# Shaping a nanobody against a bacterial DUF190 protein

The target is a bacterial DUF190 domain-containing protein, possibly just one domain of it, and the binder is a 112-residue nanobody. Every structure and binding effect described here comes from computation, not measurement.

Target sequence: MQVPKNALLLRIFIGESDRDDGHPLYESIVLKAREMHLAGATVLRGPMGFGKSSRLHTTKILRLSEDLPLVIEIVDSEDKINSFLPVLETIMTSGLVTLEKVQVLQYGAVSS

Starting design: EVQLVESGGGLVQAGGSLRLSCVASGITLGDSALAWYRQPPGNERDWVATIYKSYRPVADSVKGRFTVSRDNAKNTLYLQMNSLEPEDTATYYCWDGRYKIWGQGTLVTVSS

The two are predicted to dock like this:
Amino acid sequence: MQVPKNALLLRIFIGESDRDDGHPLYESIVLKAREMHLAGATVLRGPMGFGKSSRLHTTKILRLSEDLPLVIEIVDSEDKINSFLPVLETIMTSGLVTLEKVQVLQYGAVSS
Amino acid sequence: EVQLVESGGGLVQAGGSLRLSCVASGITLGDSALAWYRQPPGNERDWVATIYKSYRPVADSVKGRFTVSRDNAKNTLYLQMNSLEPEDTATYYCWDGRYKIWGQGTLVTVSS
């Protein structure tokens, strides 16, 4: 599997407690990306954030929200990312989805 | 009950144009993420185009030649195909990810 120099970064902003058919949404996204042979997916957990509801998400305030913000990052070719978007919509309930153009300097082992 | 029906395929000379239609019944397309795929004879389905809200990417192999659009009043997704090449010969399918449904396909044959 090869990622071209000119690629897309897909960022998906969701809550840790978001669900897809009873399963953690972040897990469903990562597994579906793997099933579709995307080059990789990384889930990042934020210590604090808020979204459309303006509800504050943090571990520091026990009475406000337990639902920590997550960012899932996927880098792949334009074709792969764009073919993933309709599938992503089937499992997303809410959240923010952004695309950025990136240059990939290295993917996988460095060859001589 | 829920159906996607493609139409507009046929035989066309290289350099010609076709507009494919995908009409939904039993559902409203709205602003849902939709996609066009194609299956060349003896091959697997390849992604062709996505419409995701205002974002309307197409595969690299058809960039500058194909465009995707939708007409919500007619509950129809379109694929405008210009400057057709023999390599575009395939059965074209529309896909709605919300309902996980395919249309029956419409055959496009491009002669040299």
């Amino acid at each position: 599997m090869q990622v071209p120099k000119n690629a897309l970064l897909l960022r998906i902003f969701i809550g840790e407690s978001d669900r897809d058919d009873g399963h953690p949404l972040y897990e469903s996204i990562v597994l579906k990306a793997r099933e579709m042979h995307l080059a990789g997916a990384t889930v990042l957990r934020g210590p604090m954030g808020f979204g459309k509801s303006s509800r504050l998400h943090t571990t520091k305030i026990l009475r406000l929200s337990e639902d920590l913000p997550l960012v899932i990052e996927i880098v792949d070719s334009e074709d792969k990312i764009n073919s993933f978007l309709p599938v992503l919509e089937t499992i997303m309930t809410s959240g923010l989805v952004t695309l950025e153009k990136v240059q990939v300097l290295q993917y996988g082992a460095v060859s001589s | 009950e829920v159906q996607l029906v493609e139409s507009g395929g046929g035989l066309v000379q290289a350099g010609g144009s076709l507009r494919l239609s995908c009409v939904a019944s039993g559902i409203t397309l709205g602003d849902s993420a939709l996609a066009w795929y194609r299956q060349p004879p003896g091959n697997e389905r390849d992604w062709v185009a996505t419409i995701y809200k205002s974002y309307r990417p197409v595969a690299d192999s058809v960039k500058g030649r194909f465009t995707v659009s939708r007409d919500n009043a007619k509950n129809t997704l379109y694929l405008q195909m210009n400057s057709l090449e023999p390599e575009d010969t395939a059965t074209y399918y529309c896909w709605d990810g919300r309902y996980k449904i395919w249309g029956q396909g419409t055959l496009v044959t491009v002669s040299s």

Numbering runs sequentially along each chain, not by an antibody scheme.

The nanobody sits mainly on a helical surface of the target. In CDR2, Tyr55 and Thr50 hydrogen-bond to target Asn82, Pro57 rests against that residue, and Tyr52 covers target Leu85 and Glu89. Ala33 in CDR1 and Trp95 in CDR3 meet target Pro86, and Ala33 also makes a backbone hydrogen bond to Glu89. In the framework, Trp47 lies across target Asp79, Asn82 and Ser83, while Lys63 forms a salt bridge with target Glu78, close to the binder's like-charged Asp60.

Each candidate mutates the best nanobody so far, called the reference, and is compared with it. The starting design is the first reference.

## Candidate 1

Problem: Tyr55 hydrogen-bonds to target Asn82 and touches Leu85 and the strand residue Leu99. What does Y55M do?

Solution: The candidate is predicted to bind more weakly and is dropped. No reliable pose emerges. Methionine is hydrophobic but lacks the ring and hydroxyl, which probably let tyrosine serve polar and nonpolar neighbours at once.

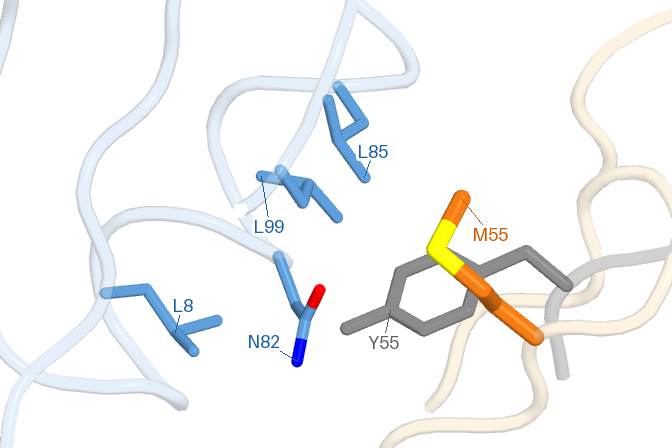
Y55M beside target Asn82, Leu85 and Leu99, with the old side chain in gray, the new one in orange and target residues in blue. These views use one predicted model apiece and draw its polar contacts as dashes; the text counts only contacts that most of the models share.

## Candidate 2

Problem: Thr50 hydrogen-bonds to the backbone of target Asn82 and touches Pro86. Binder Ala59 and Gly97 graze target Asp79 and Thr90, respectively. How does T50A+A59T+G97K fare?

Solution: Predicted affinity falls, so the reference stays. The binder's placement is uncertain. Alanine cannot supply threonine's side-chain hydrogen bond, but any of the three mutations could be responsible.

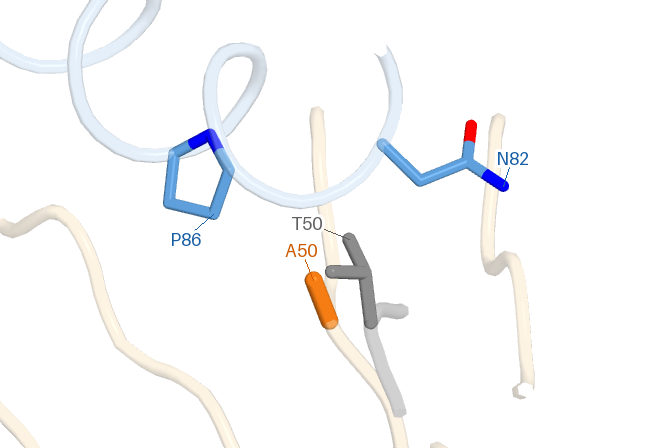
T50A beside target Asn82 and Pro86.

## Candidate 3

Problem: Tyr52 covers target Leu85 and Glu89, Pro57 meets target Asn82, and Gly97 in CDR3 skims target Thr90. What follows from Y52A+P57R+G97L?

Solution: This set is predicted to weaken binding and is discarded. With no dependable pose, the cause is unclear: it removes bulk at one site and adds it at two others.

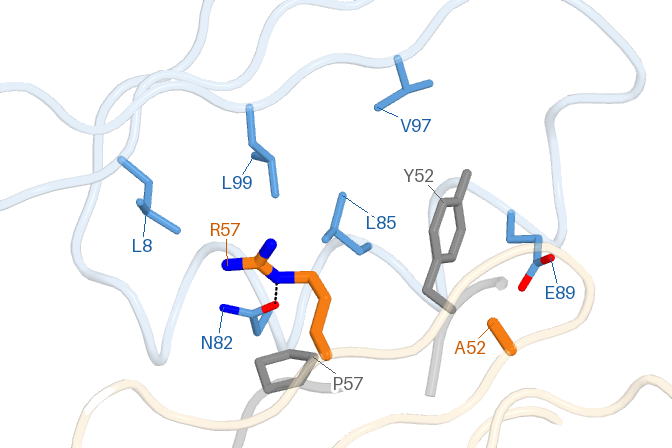
P57R and Y52A near target Asn82, Leu85 and Glu89.

## Candidate 4

Problem: Tyr52 lays its ring against target Leu85 and Glu89. What happens with Y52I alone?

Solution: The candidate is predicted to bind more tightly and becomes the reference. Ile52 keeps only the Leu85 contact, but elsewhere binder Ala35 reaches target Pro86, Arg98 forms a salt bridge with target Glu89, and Lys100 meets target Thr90. A compact hydrophobic side chain may suit the leucine while letting neighbouring loops settle closer.

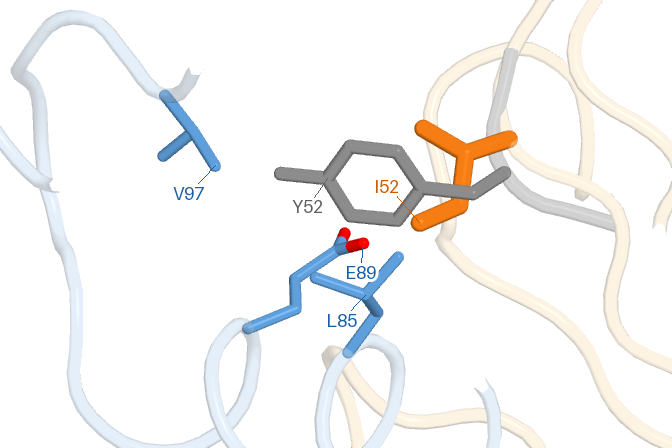
Y52I beside target Leu85 and Glu89.

## Candidate 5

Problem: Ser32 in CDR1 brushes target Glu89, while binder Arg56 and Tyr99 have no lasting target contact. What is the effect of S32N+R56S+Y99H?

Solution: Predicted affinity rises, and all three mutations are carried forward. Asn32 still only brushes Glu89, Ser56 and His99 make no stable contact, and binder Ala33 loses touch with target Pro86. The contacts do not explain the gain.

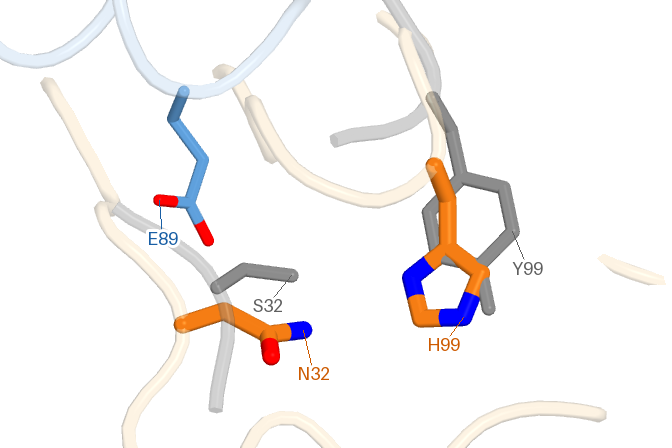
S32N and Y99H, with target Glu89.

## Candidate 6

Problem: In CDR1, Ala33 touches target Glu89 and Ala35 touches target Pro86. Tyr55 spans target Asn82, Leu85 and Leu99. How does A33H+A35I+Y55T compare?

Solution: It is predicted to bind far more weakly and is set aside. No convincing pose forms. Larger residues may not fit where the alanines approach the helix, though losing the tyrosine could also account for the result.

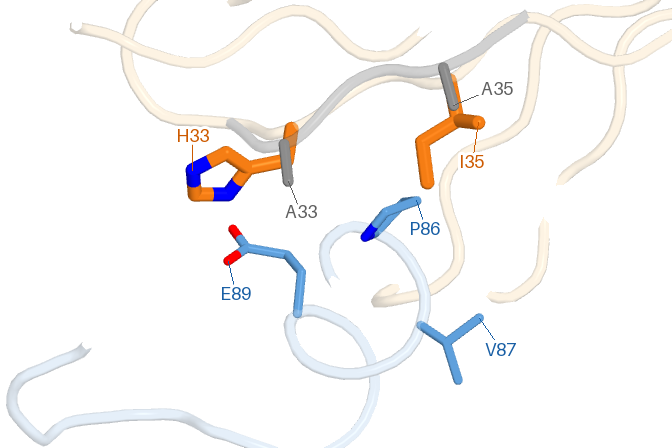
A33H and A35I overlaid on the reference pose, near target Pro86, Val87 and Glu89.

## Candidate 7

Problem: Leu29 in CDR1 has no steady target contact, and Pro57 rests on target Asn82. Lys100 in CDR3 touches target Thr90 and hydrogen-bonds to its backbone. What does L29I+P57A+K100D bring?

Solution: The combination is predicted to strengthen binding and becomes the reference. Ile29 makes no steady contact, Ala57 still meets Asn82, and Asp100 touches Thr90 without the hydrogen bond. Binder Ala33 regains target Pro86, and Trp95 picks up target Pro86 and Val87. Closer nonpolar packing may explain the gain, but no single mutation can be credited.

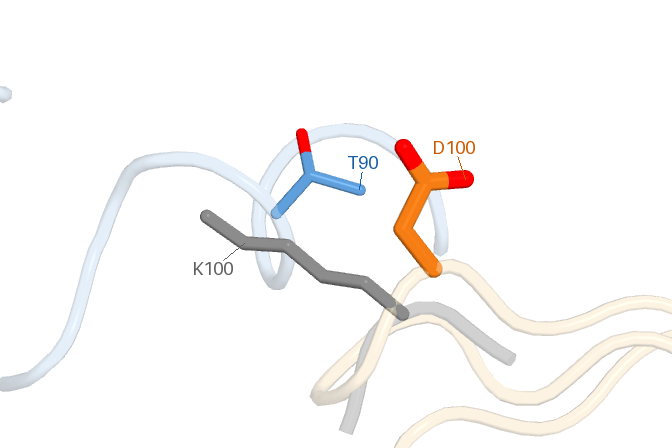
K100D beside target Thr90.

## Candidate 8

Problem: Tyr55 and Ala57 both meet target Asn82, and Arg98 in CDR3 forms a salt bridge with target Glu89. Where does Y55T+A57P+R98D lead?

Solution: Predicted affinity falls sharply, and the reference stands. The nanobody adopts a different pose: Thr55 touches target Val87, Pro57 meets target Pro86, Val87 and Thr90, and Asp98 hydrogen-bonds to target His37. Losing the tyrosine and putting a negative charge near Glu89 plausibly undermine the original arrangement.

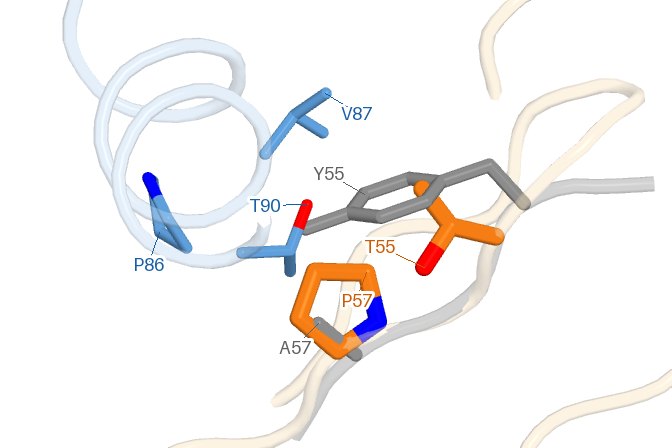
Y55T and A57P near target Pro86, Val87 and Thr90, with the reference overlaid on the candidate's pose.

## Candidate 9

Problem: Thr50 touches target Pro86 and hydrogen-bonds to the Asn82 backbone. What does an aromatic ring do here, in T50F?

Solution: The mutation is predicted to weaken binding greatly and is not kept. Phe50 touches target Asn82, Leu85 and Pro86, but the hydrogen bond is gone. Binder Ala33 and Ala35 lose Pro86, and Ala33 loses its backbone bond to target Glu89. The ring probably props CDR1 away from the helix.

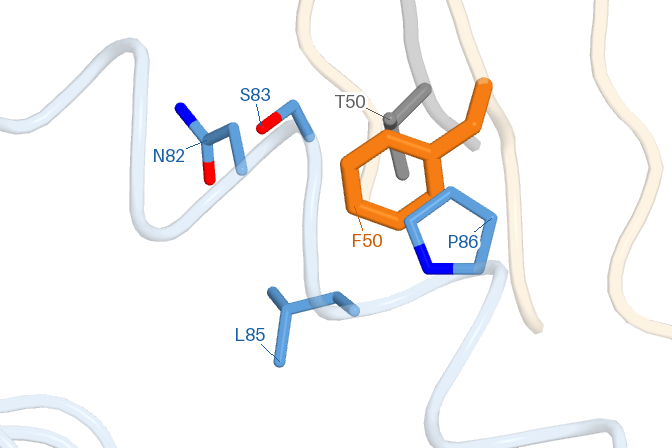
T50F among target Asn82, Ser83, Leu85 and Pro86.

## Candidate 10

Problem: Ile52 rests against target Leu85. How does restoring the original residue with I52Y play out in the present reference?

Solution: The candidate is predicted to bind more weakly, so isoleucine stays. Tyr52 now misses Leu85 and only grazes target Glu89. This agrees with candidate 4 and suggests that the ring fits this spot less well than a branched aliphatic side chain.

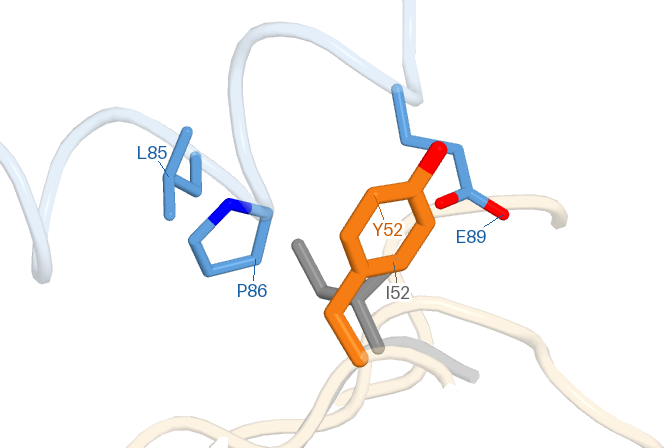
I52Y near target Leu85, Pro86 and Glu89.

## Candidate 11

Problem: Ala57 touches target Asn82, Gly97 skims target Pro86, Glu89 and Thr90, and Arg98 pairs with Glu89. What comes of A57Y+G97R+R98K?

Solution: Predicted affinity falls steeply, and the set is rejected. No pose can be trusted. Lysine preserves the charge at binder position 98, so crowding at 57 or 97 is a reasonable suspect, though the effects cannot be separated.

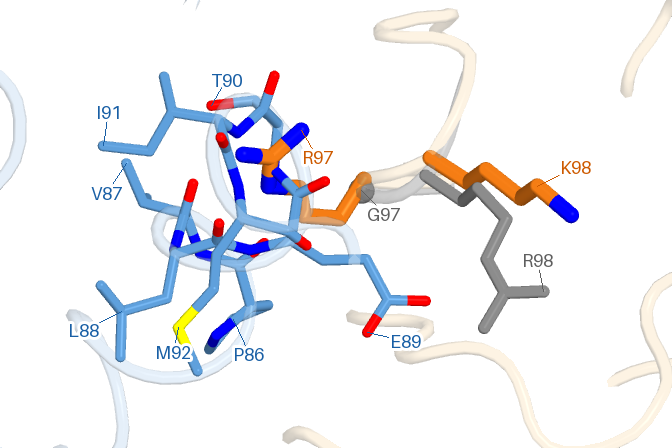
G97R and R98K overlaid on the reference pose, near target Pro86, Glu89 and Thr90.

## Candidate 12

Problem: Ile52 makes a nonpolar contact with target Leu85. What is the effect of I52D?

Solution: The candidate is predicted to bind much more weakly and is dropped. It finds no well-defined pose. Aspartate probably pays for shedding water beside a leucine, and it may also be repelled by target Glu89.

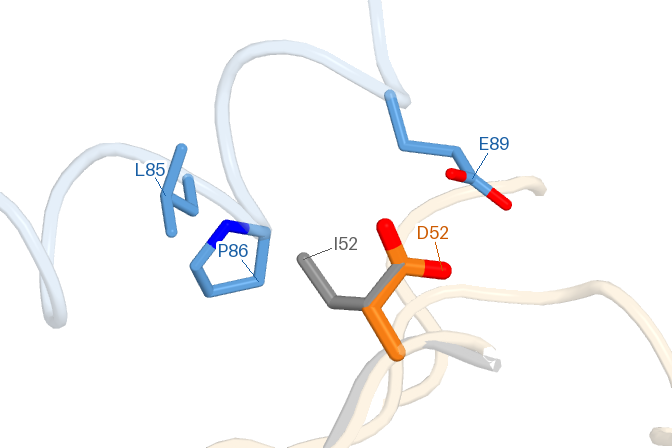
I52D overlaid on the reference pose, near target Leu85, Pro86 and Glu89.

## Candidate 13

Problem: Asn32 in CDR1 makes only glancing contact with target Glu89. What does N32H change?

Solution: Predicted affinity is about the same, and the reference keeps Asn32. His32 lies more fully against Glu89, yet this brings no clear benefit, perhaps because the position is at the edge of the interface.

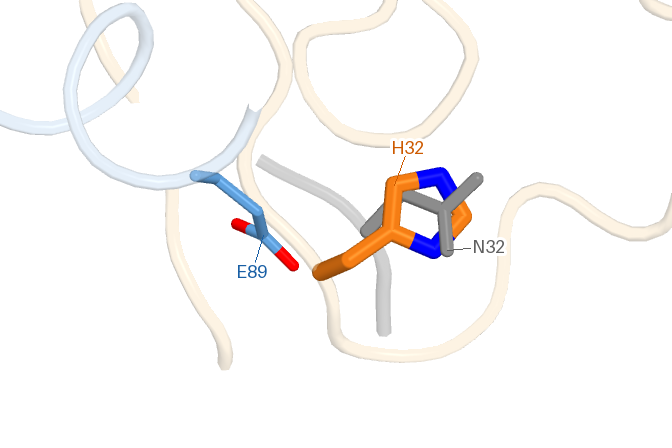
N32H beside target Glu89.

## Candidate 14

Problem: Thr50 hydrogen-bonds to the target's Asn82 backbone and touches Pro86. How does T50S, which keeps the hydroxyl and removes a methyl group, compare?

Solution: It is predicted to weaken binding, so threonine remains. Ser50 touches Pro86 but lacks the hydrogen bond. Binder Ala35 also loses target Pro86, and Trp47 loses target Asp79. Threonine's methyl group may help aim the hydroxyl while filling a small space.

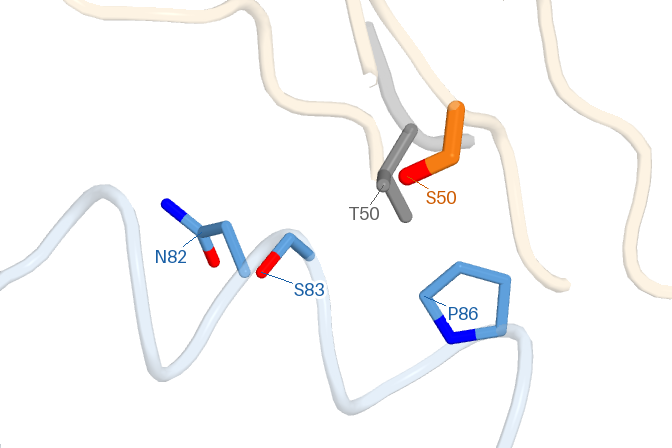
T50S near target Asn82, Ser83 and Pro86.

## Candidate 15

Problem: Ala33 touches target Pro86 and bonds through its backbone to Glu89. Gly97 skims the same helix, and Arg98 pairs with target Glu89. What results from A33I+G97F+R98Y?

Solution: The candidate is predicted to bind far more weakly and is discarded. Its pose is unresolved. Added bulk at two close approaches and removal of the salt bridge could each contribute.

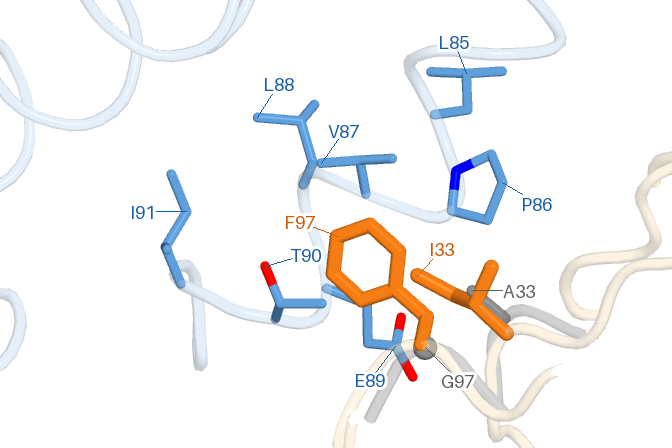
G97F and A33I overlaid on the reference pose, near target Pro86, Glu89 and Thr90.

## Candidate 16

Problem: Ile52 meets target Leu85, Gly97 lightly touches target Pro86, Glu89 and Thr90, and Asp100 rests on Thr90. How does I52V+G97S+D100G fare?

Solution: Predicted affinity falls markedly, leaving the reference unchanged. Val52 keeps Leu85 and Ser97 meets Pro86, but Gly100 has no lasting contact and binder Ala35 loses Pro86. Modest changes may together loosen the fit, though their shares are unknown.

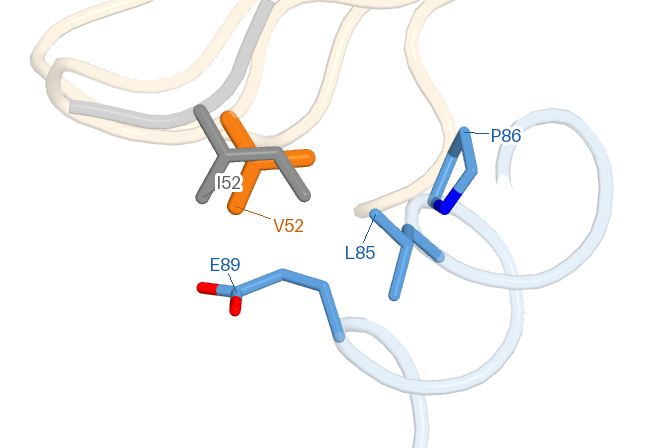
I52V near target Leu85, Pro86 and Glu89.

## Candidate 17

Problem: Asn32 and Gly97 both brush target Glu89, while Tyr55 hydrogen-bonds to target Asn82 and touches Leu85 and Leu99. What does N32R+Y55L+G97K do?

Solution: The set is predicted to weaken binding substantially and is not kept. No credible pose appears. Positive charges might seem suited to Glu89, but any benefit is apparently outweighed, perhaps by losing the tyrosine or crowding binder position 97.

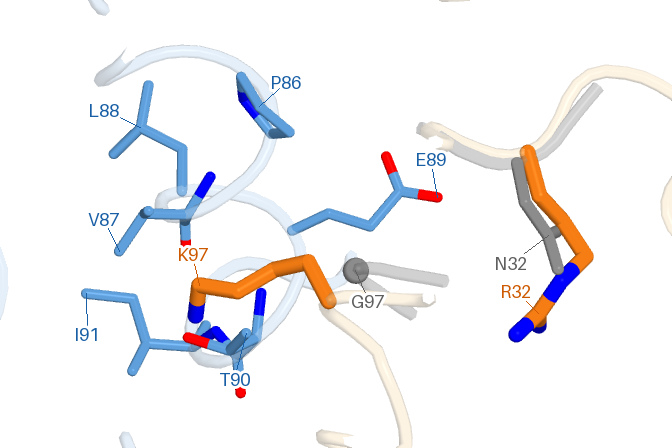
G97K and N32R overlaid on the reference pose, near target Pro86, Glu89 and Thr90.

## Candidate 18

Problem: Ala59 grazes target Asp79, Gly97 skims the helix around target Pro86, and Arg98 forms the salt bridge with target Glu89. What follows from A59T+G97Q+R98Y?

Solution: The candidate is predicted to bind much more weakly, and the reference holds. Its placement is again uncertain. Like candidate 15, it replaces both the glycine and the arginine, which casts suspicion on those CDR3 changes without isolating either.

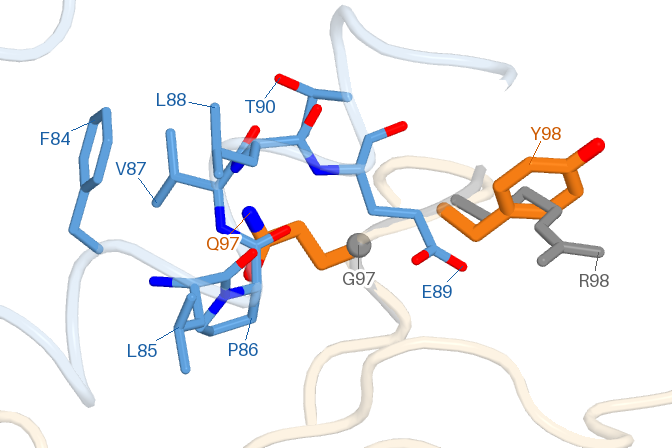
G97Q and R98Y overlaid on the reference pose, near target Pro86, Glu89 and Thr90.

## Candidate 19

Problem: Ile29 has no steady target contact, Ile52 rests on target Leu85, and Gly97 grazes target Pro86, Glu89 and Thr90. What is the effect of I29L+I52V+G97I?

Solution: Predicted affinity falls a long way, and the candidate is dropped. Leu29 remains without stable contact, Val52 shifts to target Pro86, and Ile97 lies against target Pro86, Val87 and Thr90. Binder Ala33 loses Glu89, hydrogen bond included, and Ala35 loses Pro86. The new CDR3 contacts may come at the price of displacing CDR1.

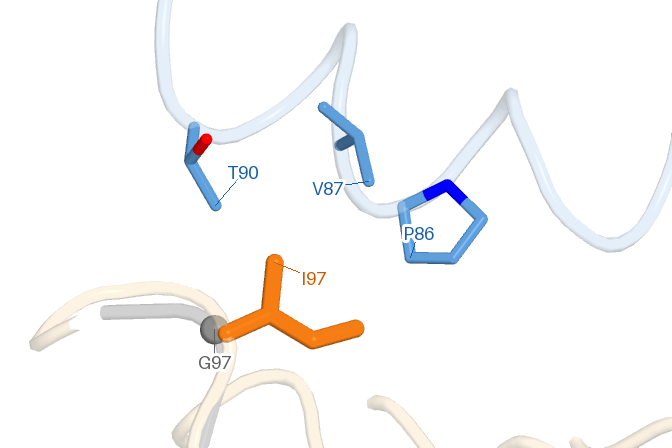
G97I near target Pro86, Val87 and Thr90, with the reference overlaid on the candidate's pose.

## The resulting design and what the target favors

The best design is candidate 7, carrying L29I+S32N+Y52I+R56S+P57A+Y99H+K100D. It is predicted to bind far more tightly than the starting design, and its modelled interface is moderately confident.

Final design: EVQLVESGGGLVQAGGSLRLSCVASGITIGDNALAWYRQPPGNERDWVATIIKSYSAVADSVKGRFTVSRDNAKNTLYLQMNSLEPEDTATYYCWDGRHDIWGQGTLVTVSS

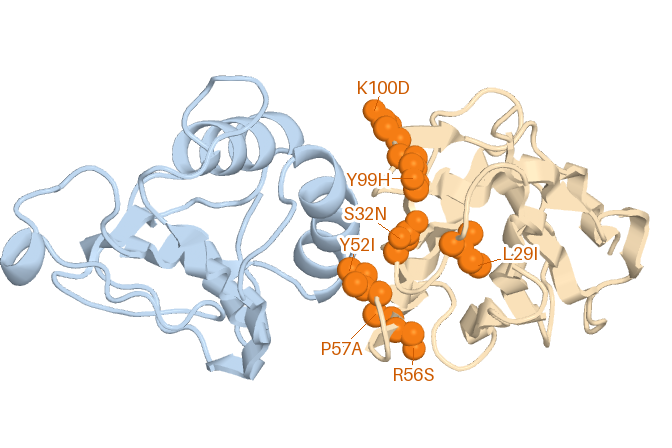
The final complex, with the target in pale blue, the binder in pale orange and side chains that differ from the start as orange spheres.

The predictions favor a close fit along the target's helical surface from Asn82 to Thr90. The best-supported choices are in CDR2. Binder position 50 favors threonine, small and able to hydrogen-bond to the target's Asn82 backbone. Position 52 favors hydrophobic isoleucine against target Leu85, and position 55 favors tyrosine, which joins polar target Asn82 to nonpolar Leu85 and Leu99.

Around target Pro86, the predictions favor small binder residues (Ala33, Ala35 and Gly97), with a positive Arg98 facing target Glu89. This evidence is weaker, since those positions change only alongside others. Binder Trp47, Trp95 and the Lys63 salt bridge to target Glu78 also carry the modelled interface but are never varied.

The predictions argue against phenylalanine or serine at binder position 50, tyrosine or a negative charge at 52, and giving up Tyr55. More tentatively, they discourage any side chain at 97. Extra contact at one residue is a poor trade when it costs the neighbouring loops their hold on the helix.